# Reading an antibody interface on an HPr domain

The surface in question is a patch of helices and adjoining loops on an HPr domain-containing protein from Eubacteriales. It mixes hydrophobic side chains with polar and charged ones, and an antibody Fv covers it with loops from both chains.

Target sequence: MPEAVAEELCVKFRNIDEIQGFAKAVNQFDGDVDLKQGRITIDAKSLLGICSMNIEEEMELQVFNGDAEELKELIKKFLV

Starting Fv: VH: DVQLQESGPSLVKPSQTLSLTCSVTGDSVSGFQTSWIRKFPGNRLEYMGFVFPNGRVIYNPSLKSRISITRDTSKNQYYLDLNSVTTEDTATYYCANLYGDYWGQGTLVTVSA VL: DIVLTQSPATLSVTPGNSVSLSCRASQSVNSQLHWYQQKSHESPRLLIKYTSESVSGIPSRFSGSGSGTDFTLSINSVETEDFGMYFCQQDFDFPFTFGGGTKLEIK

Backbone model:
């Protein structure tokens, strides 16, 4: 059966401090999370990966193997 | 295949600015990313800072007031400036790519009066 | 800053024997712990990334394990070319940090 449709989760960041906070929050989550921007996909738990993106533009979160609502609460202050 | 090479003076006097260049050559070096790492006497390694492909630069907070990393993408060169050096800045300085699989040869810089 | 403590500081081994090198982090770094080798007069060389992922061109006798705060680099059947310094490194949080190193030397 397909999983329940979840609301699209997007983030963007103004500076490195926000990225550090986001990465710490995502790393508390016991599941796999990717960030997508156009054709590029990186591990949302990777501080290096996030910093290499166009962080001031929206990036879409993709959640695997975990409770997406739990993740949403952990990162809600970063959501667009 | 990518090659990195550090260049600059091997001797700098206290209170001066240490200036180094990392030259990147090889296949597909456009948008290359670099970091500067130094190795002190006694084998302690320290990340100094990074420049990412999008041009963002992040510094080690311990160096933030003294360090500047810049780049010239037309020359594929990356520059390190460390101001107000002391003898404690004596180290071998490396440039490397962000993921750590390409390193320059390293250059020893001695800070001495 | 996240402190990485490597032990032992020096490890003496006869070629052909196997060894394990320890790296402990002051707080969890999840799996974002990498291992480097540095021989005399050479630059560091990446051996293992993300705790246990192999790196192209690195002999299979090198392997990594662990998670969170406790990590191990294993070298099966040490060869004479393996002697030198070994460093762990984390890229979990800024500033990224290295361990103090383990010197692997001939017994």
């Amino acid at each position: 059966m397909p999983e329940a449709v979840a609301e699209e989760l997007c983030v963007k960041f103004r500076n490195i401090d926000e990225i550090q906070g986001f990465a710490k929050a995502v790393n508390q989550f016991d599941g796999d999370v990717d960030l997508k921007q156009g054709r590029i996909t990186i591990d949302a738990k990777s501080l290096l990966g996030i910093c290499s993106m166009n962080i001031e533009e929206e990036m879409e979160l993709q959640v695997f193997n975990g409770d997406a609502e739990e993740l949403k609460e952990l990162i809600k202050k970063f959501l667009v | 295949d990518v090659q990195l090479q550090e260049s600059g003076p091997s001797l700098v006097k206290p209170s001066q600015t240490l200036s180094l260049t990392c030259s990147v050559t090889g296949d597909s070096v456009s948008g290359f990313q670099t970091s500067w790492i130094r190795k002190f006497p006694g084998n302690r390694l320290e990340y100094m800072g990074f420049v990412f492909p999008n041009g963002r630069v992040i510094y080690n907070p311990s160096l933030k007031s003294r360090i500047s990393i810049t780049r010239d993408t037309s020359k594929n060169q990356y520059y390190l400036d460390l101001n107000s050096v002391t003898t404690e800045d004596t180290a071998t300085y490396y440039c490397a790519n962000l993921y750590g699989d390409y390193w320059g040869q390293g250059t020893l810089v001695t800070v001495s009066a | 800053d996240i402190v990485l403590t490597q032990s032992p500081a020096t490890l003496s081994v006869t070629p052909g024997n196997s060894v394990s090198l320890s790296c402990r982090a002051s707080q969890s770094v999840n799996s974002q712990l990498h291992w480097y080798q540095q021989k005399s007069h050479e630059s560091p060389r990446l051996l293992i990334k993300y705790t246990s992922e192999s790196v192209s061109g690195i002999p299979s006798r090198f392997s990594g394990s662990g998670s969170g705060t406790d990590f191990t680099l294993s070298i099966n059947s040490v060869e004479t070319e393996d002697f030198g310094m070994y460093f762990c490194q984390q890229d979990f949080d800024f500033p990224f940090t290295f361990g103090g190193g383990t010197k692997l030397e001939i017994k």

Residues are numbered sequentially along each chain, not by an antibody numbering scheme. Every structure and binding effect here is a model's prediction, and none is an experimental finding.

At the start, hydrophobic side chains from both antibody chains meet target I16, L47, L48 and C51, while light-chain D93 hydrogen-bonds to target Q20 and forms a salt bridge with target K24. Each variant is built on the best design so far, called the reference, and compared with it.

## Heavy-chain P53L

Q: Is the P53L variant worth pursuing for binding?

A: Not for binding, which is predicted to stay about the same. Proline in this CDR-H2 position only grazes target S52, and leucine does likewise, so the larger side chain finds nothing new. Light-chain F94 loses contact with target I16 at no evident cost. The starting design remains the reference.

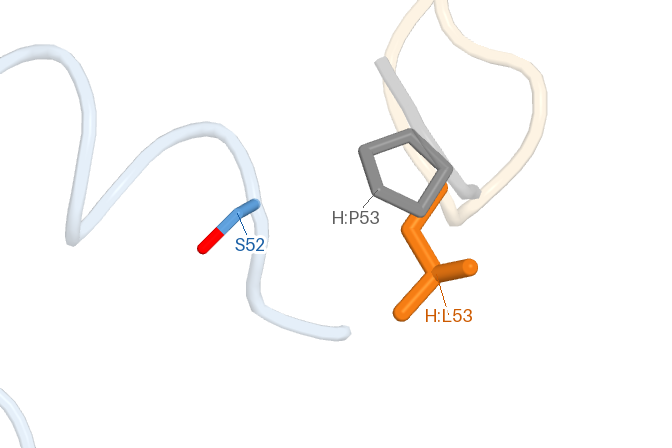
Heavy-chain P53L beside target S52, with the old side chain in gray, the new one in orange and the target in blue. Only one of the repeated predictions is pictured each time, with dashes for its possible hydrogen bonds; the text follows the consensus of the predictions, so the two can differ.

## Heavy-chain N54G

Q: What does N54G do to binding?

A: It leaves predicted binding essentially unchanged. The CDR-H2 asparagine hydrogen-bonds to the backbone of target M53, whereas glycine makes no lasting contact. That bond seems to be worth little, perhaps because water can replace it. The mutation is not kept.

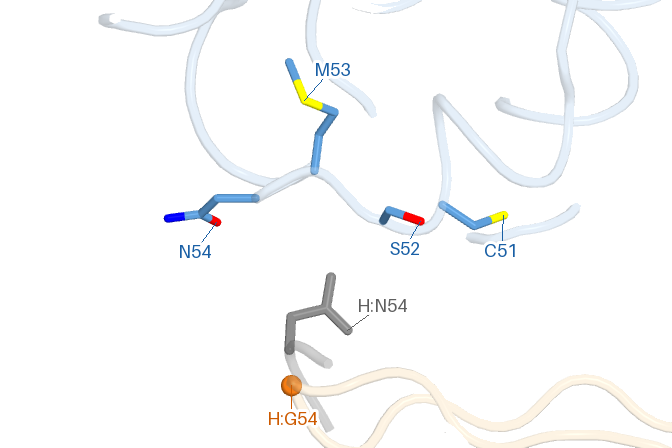
Heavy-chain N54G with target C51, S52, M53 and N54.

## Light-chain D91A

Q: Briefly, how does D91A affect binding?

A: It improves it, in the prediction. Both aspartate and alanine at this CDR-L3 position lie against target L48. Burying a carboxylate beside a leucine is costly, and a methyl group probably removes that cost. Heavy-chain L98 also gains target C51 and S52, and heavy-chain F52 reaches target I16 as light-chain F94 leaves it. This variant becomes the reference.

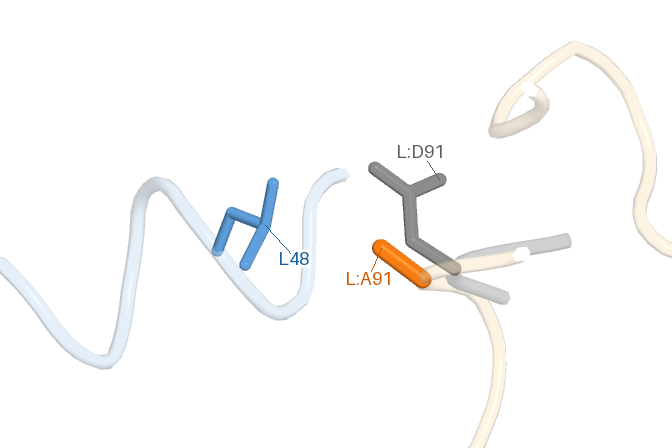
Light-chain D91A next to target L48.

## Heavy-chain Y99P

Q: Is the Y99P variant going to bind the target worse?

A: Yes, it is predicted to bind far worse. In the reference, this CDR-H3 tyrosine covers target L48 and S52 and hydrogen-bonds to the serine. The proline variant cannot be placed on the target reliably, so its contacts are unknown. Proline lacks both the aromatic ring and the hydroxyl, and may also distort the loop. Tyrosine stays.

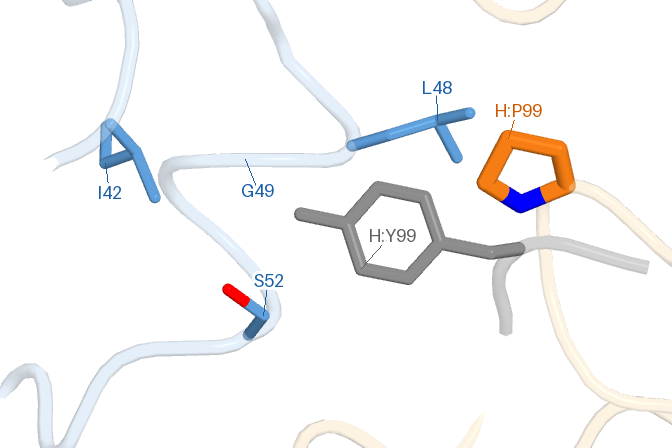
Heavy-chain Y99P, laid onto the earlier design's pose, with target I42, L48, G49 and S52.

## Heavy-chain I58H

Q: Frankly, is I58H bad news for binding?

A: Yes, predicted binding suffers badly. Histidine touches target I16 just as the CDR-H2 isoleucine does, and heavy-chain F50 and light-chain F94 join it there, so the contacts alone do not explain the drop. A polar ring may simply be a poor partner for an aliphatic side chain. The reference stands.

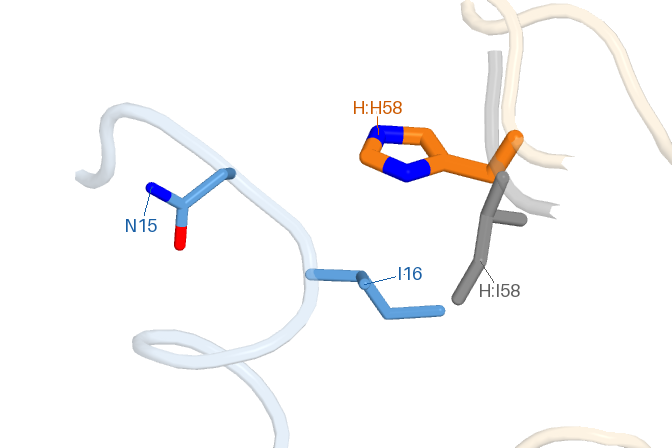
Heavy-chain I58H with target N15 and I16.

## Heavy-chain N54Y

Q: Is the N54Y variant worth pursuing for binding?

A: No, it is expected to bind worse. In the current reference, the binder's asparagine merely brushes target I55 and E56, while tyrosine rests against the target's own N54. Since glycine is tolerated here, the trouble is more likely a bulky ring beside a polar loop than the loss of asparagine. The variant is set aside.

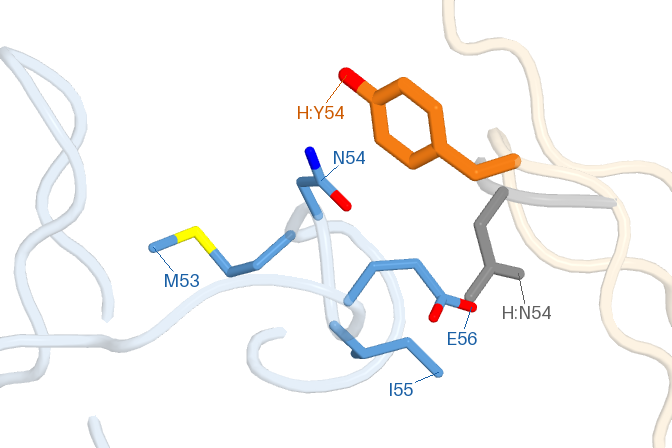
Heavy-chain N54Y with target M53, N54, I55 and E56.

## Light-chain F92Q

Q: What does F92Q do to binding?

A: It impairs predicted binding. The CDR-L3 phenylalanine lies against target N27, but glutamine only skims target K24, N27 and L47. Light-chain N30 picks up packing with target N27, yet light-chain D93 loses its hydrogen bond to target Q20, and heavy-chain F52 leaves target I16. A flat ring seems to seat this loop better than a flexible amide, so phenylalanine stays.

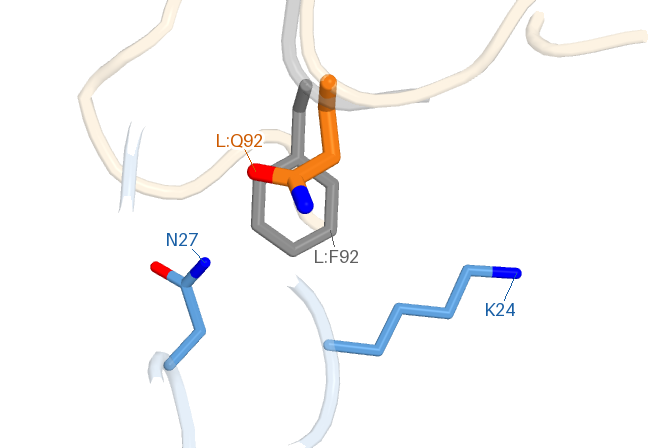
Light-chain F92Q with target K24 and N27.

## Light-chain N30Y

Q: Briefly, what is the effect of N30Y on binding?

A: Modelled binding improves. This CDR-L1 position trades a hydrogen bond to target N27 for ring packing against it. Light-chain Q32 moves from target S46 to a hydrogen bond with the backbone of target K45, and light-chain F92 gains target K24, although heavy-chain F52 loses target I19. Broad aromatic cover plausibly outweighs the lost bond. The new reference carries light-chain D91A/N30Y.

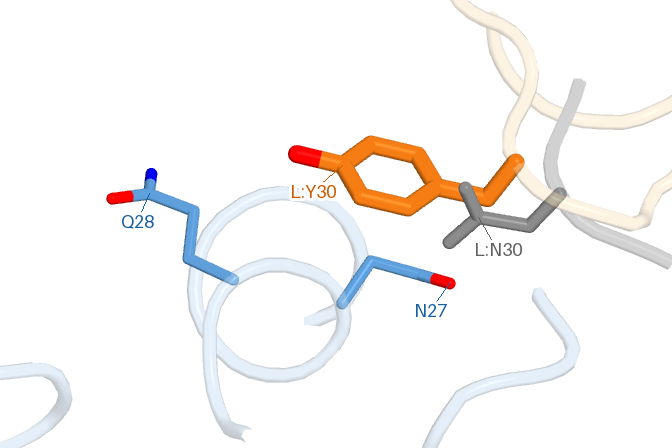
Light-chain N30Y with target N27 and Q28.

## Light-chain Y50L

Q: Is the Y50L variant going to bind the target worse?

A: Yes, worse by prediction. The CDR-L2 tyrosine both touches and hydrogen-bonds to target S46, whereas leucine has no hydroxyl and only just reaches target D43. Heavy-chain L98 also loses target C51 and S52, and heavy-chain Y99 loses its bond to target S52. New contacts with target I42, N27 and Q28 apparently fail to compensate. The reference is unchanged.

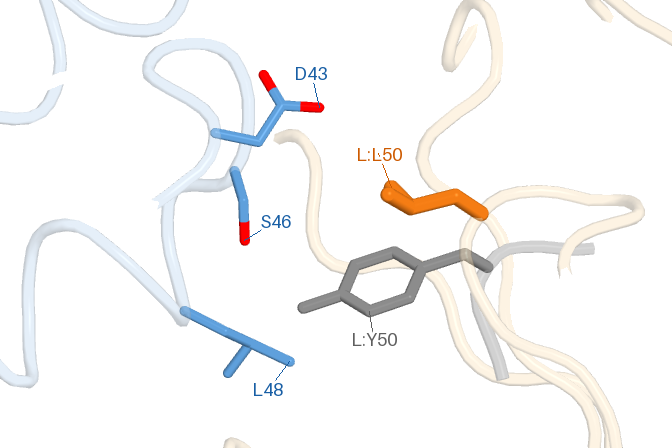
Light-chain Y50L with target D43, S46 and L48.

## Heavy-chain Y99K

Q: Honestly, is Y99K bad news for binding?

A: Yes, computed binding falls sharply. Lysine makes only glancing contact with target S52, giving up tyrosine's hydrogen bond there and its cover of target L48. Heavy-chain L98 also slips off target S52, while heavy-chain R56 gains a bond to the backbone of target R14. A flexible, charged side chain seems ill suited to this largely nonpolar spot. Tyrosine is retained.

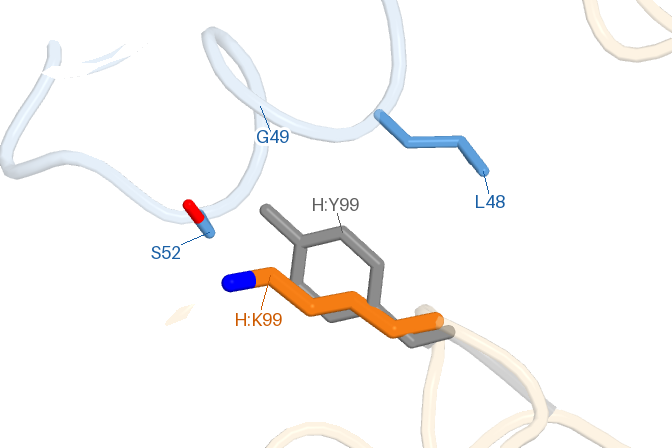
Heavy-chain Y99K with target L48, G49 and S52.

## Heavy-chain I58V

Q: Is the I58V variant worth pursuing for binding?

A: Not for binding, which is modelled as about equal. Valine keeps isoleucine's contact with target I16, while heavy-chain F52 gains target I19 and heavy-chain L98 loses target S52. Set beside histidine, this suggests that aliphatic character matters more here than exact length. The reference keeps isoleucine.

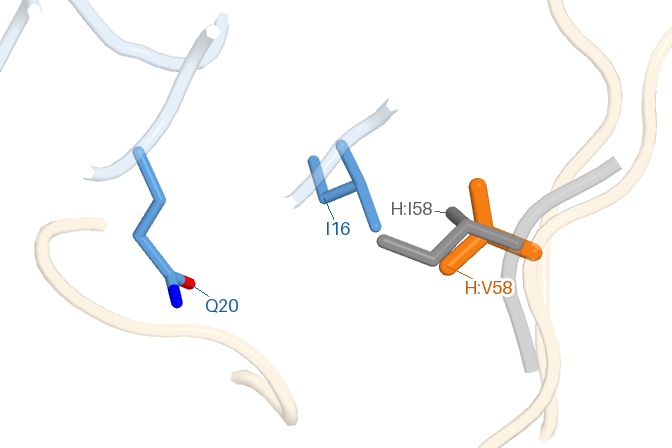
Heavy-chain I58V with target I16 and Q20.

## Heavy-chain Y99L

Q: What does Y99L do to binding?

A: It weakens predicted binding. Leucine hardly reaches target L48 and loses tyrosine's packing and hydrogen bond with target S52. It costs less than proline or lysine, which suggests that hydrophobicity helps but cannot replace a ring tipped with a hydroxyl. The mutation is dropped.

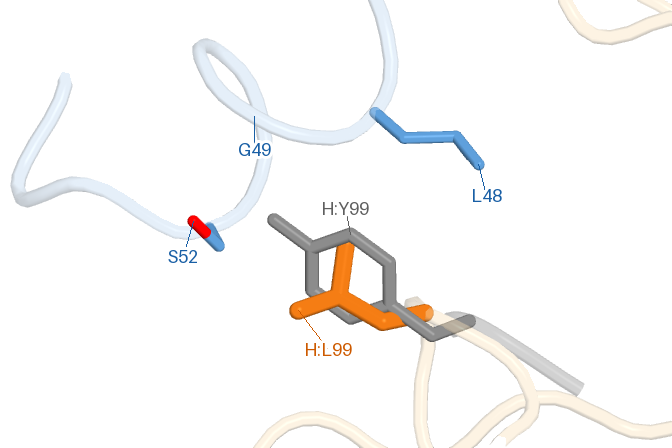
Heavy-chain Y99L with target L48, G49 and S52.

## Heavy-chain L98I

Q: In brief, how does L98I affect binding?

A: It has no appreciable predicted effect. The CDR-H3 leucine touches target L48, C51 and S52, and isoleucine keeps only L48. That shared hydrophobic contact may be the one that matters most. Leucine stays in the reference.

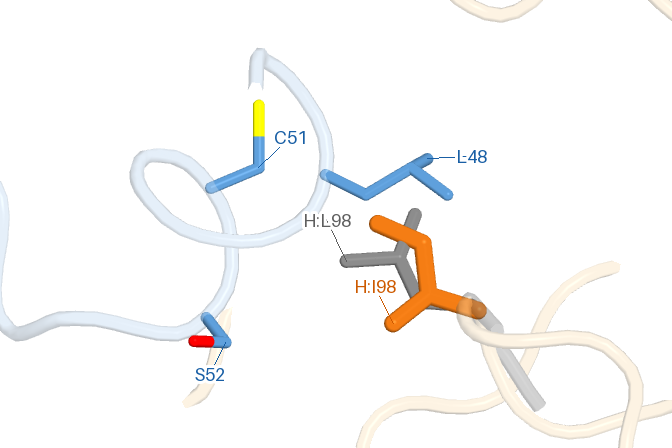
Heavy-chain L98I with target L48, C51 and S52.

## Heavy-chain F52L

Q: Is the F52L variant going to bind the target worse?

A: No, it is predicted to bind better. Phenylalanine in CDR-H2 spans target I16, C51 and I55, while leucine touches just C51. However, heavy-chain N54 now hydrogen-bonds to target E56, and heavy-chain R56 to the backbone of target R14. Heavy-chain R56 loses packing with target E56, as does heavy-chain L98 with target S52. The smaller side chain may let the loop settle into better polar contacts. F52L joins the reference.

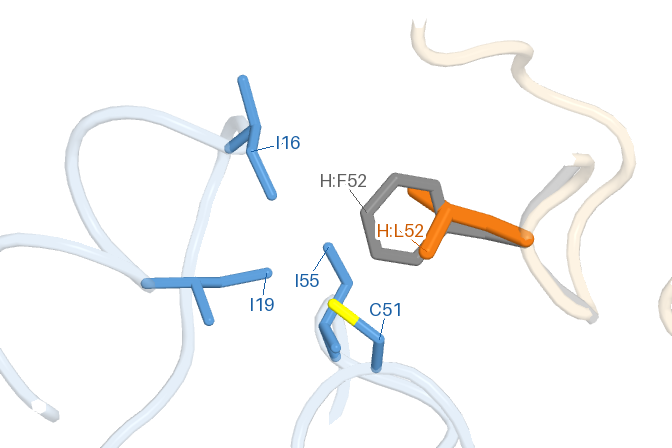
Heavy-chain F52L with target I16, I19, C51 and I55.

## Heavy-chain V57S

Q: Plainly put, is V57S bad news for binding?

A: No, the prediction is neutral. Neither valine nor serine at this CDR-H2 position keeps in touch with the target, which probably explains the indifference. Heavy-chain L98 regains target S52 without evident benefit. The mutation is not carried forward.

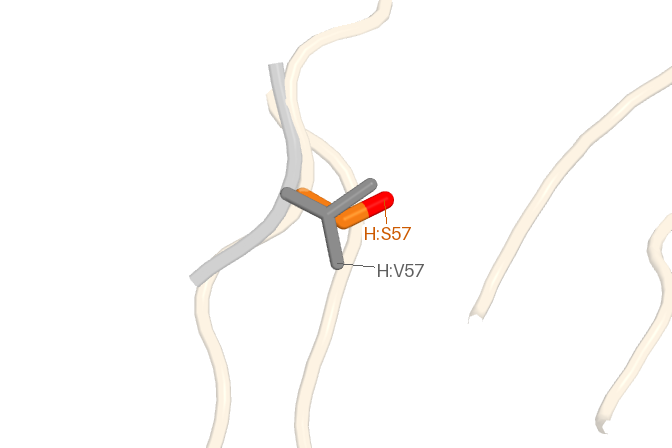
Heavy-chain V57S, with no target residue close enough to be drawn.

## Light-chain F92Y

Q: Is the F92Y variant worth pursuing for binding?

A: Not for binding, which is expected to be much the same. Both rings rest against target K24 and N27, and the added hydroxyl makes no new bond. Together with the glutamine result, this points to the ring as the useful feature. The reference keeps phenylalanine.

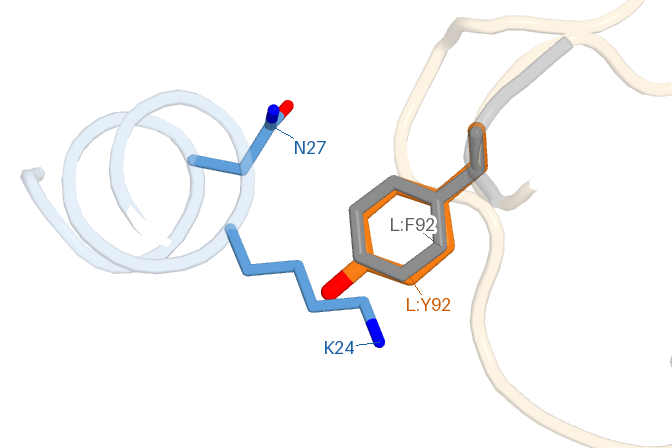
Light-chain F92Y with target K24 and N27.

## Heavy-chain P53L on the current reference

Q: What does P53L do to binding in this background?

A: It leaves predicted binding about where it is. Proline now sits against target S52, leucine extends that contact to target M53 and N54, and heavy-chain L98 regains target S52. Touching more of this loop brings no evident reward, so proline stays.

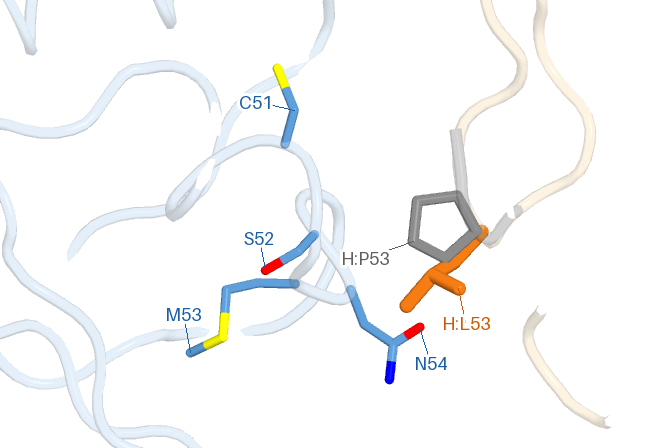
Heavy-chain P53L with target C51, S52, M53 and N54.

## The resulting design

The best design combines light-chain D91A/N30Y with heavy-chain F52L. It is predicted to bind far better than the starting Fv, and its interface is modelled with confidence.

Final Fv: VH: DVQLQESGPSLVKPSQTLSLTCSVTGDSVSGFQTSWIRKFPGNRLEYMGFVLPNGRVIYNPSLKSRISITRDTSKNQYYLDLNSVTTEDTATYYCANLYGDYWGQGTLVTVSA VL: DIVLTQSPATLSVTPGNSVSLSCRASQSVYSQLHWYQQKSHESPRLLIKYTSESVSGIPSRFSGSGSGTDFTLSINSVETEDFGMYFCQQAFDFPFTFGGGTKLEIK

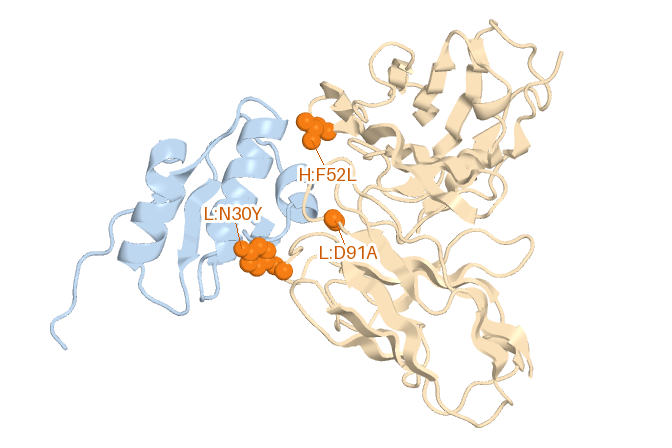
The whole final complex, with the target in pale blue, the binder in pale orange and the side chains that differ from the start as orange spheres.

## What this target wants from a binder

The predictions favor uncharged, largely hydrophobic surroundings for target L48, supplied by light-chain H34, A91 and F96 and heavy-chain L98 and Y99. They favor tyrosine at heavy-chain 99 and light-chain 50, where it both packs and hydrogen-bonds with target S52 and S46, respectively. Target N27 is best met by aromatic rings at light-chain 30 and 92, while light-chain D93 pairs with nearby target Q20 and K24.

In CDR-H2, the predictions favor isoleucine or valine at heavy-chain 58 against target I16, and leucine over phenylalanine at heavy-chain 52 against target C51. Heavy-chain 53 and 57 tolerate the changes tried but gain nothing from them.

The predictions argue against charge beside target L48, histidine against target I16, a bulky ring at heavy-chain 54, and giving up the aromatic side chains at heavy-chain 99 or light-chain 50 and 92.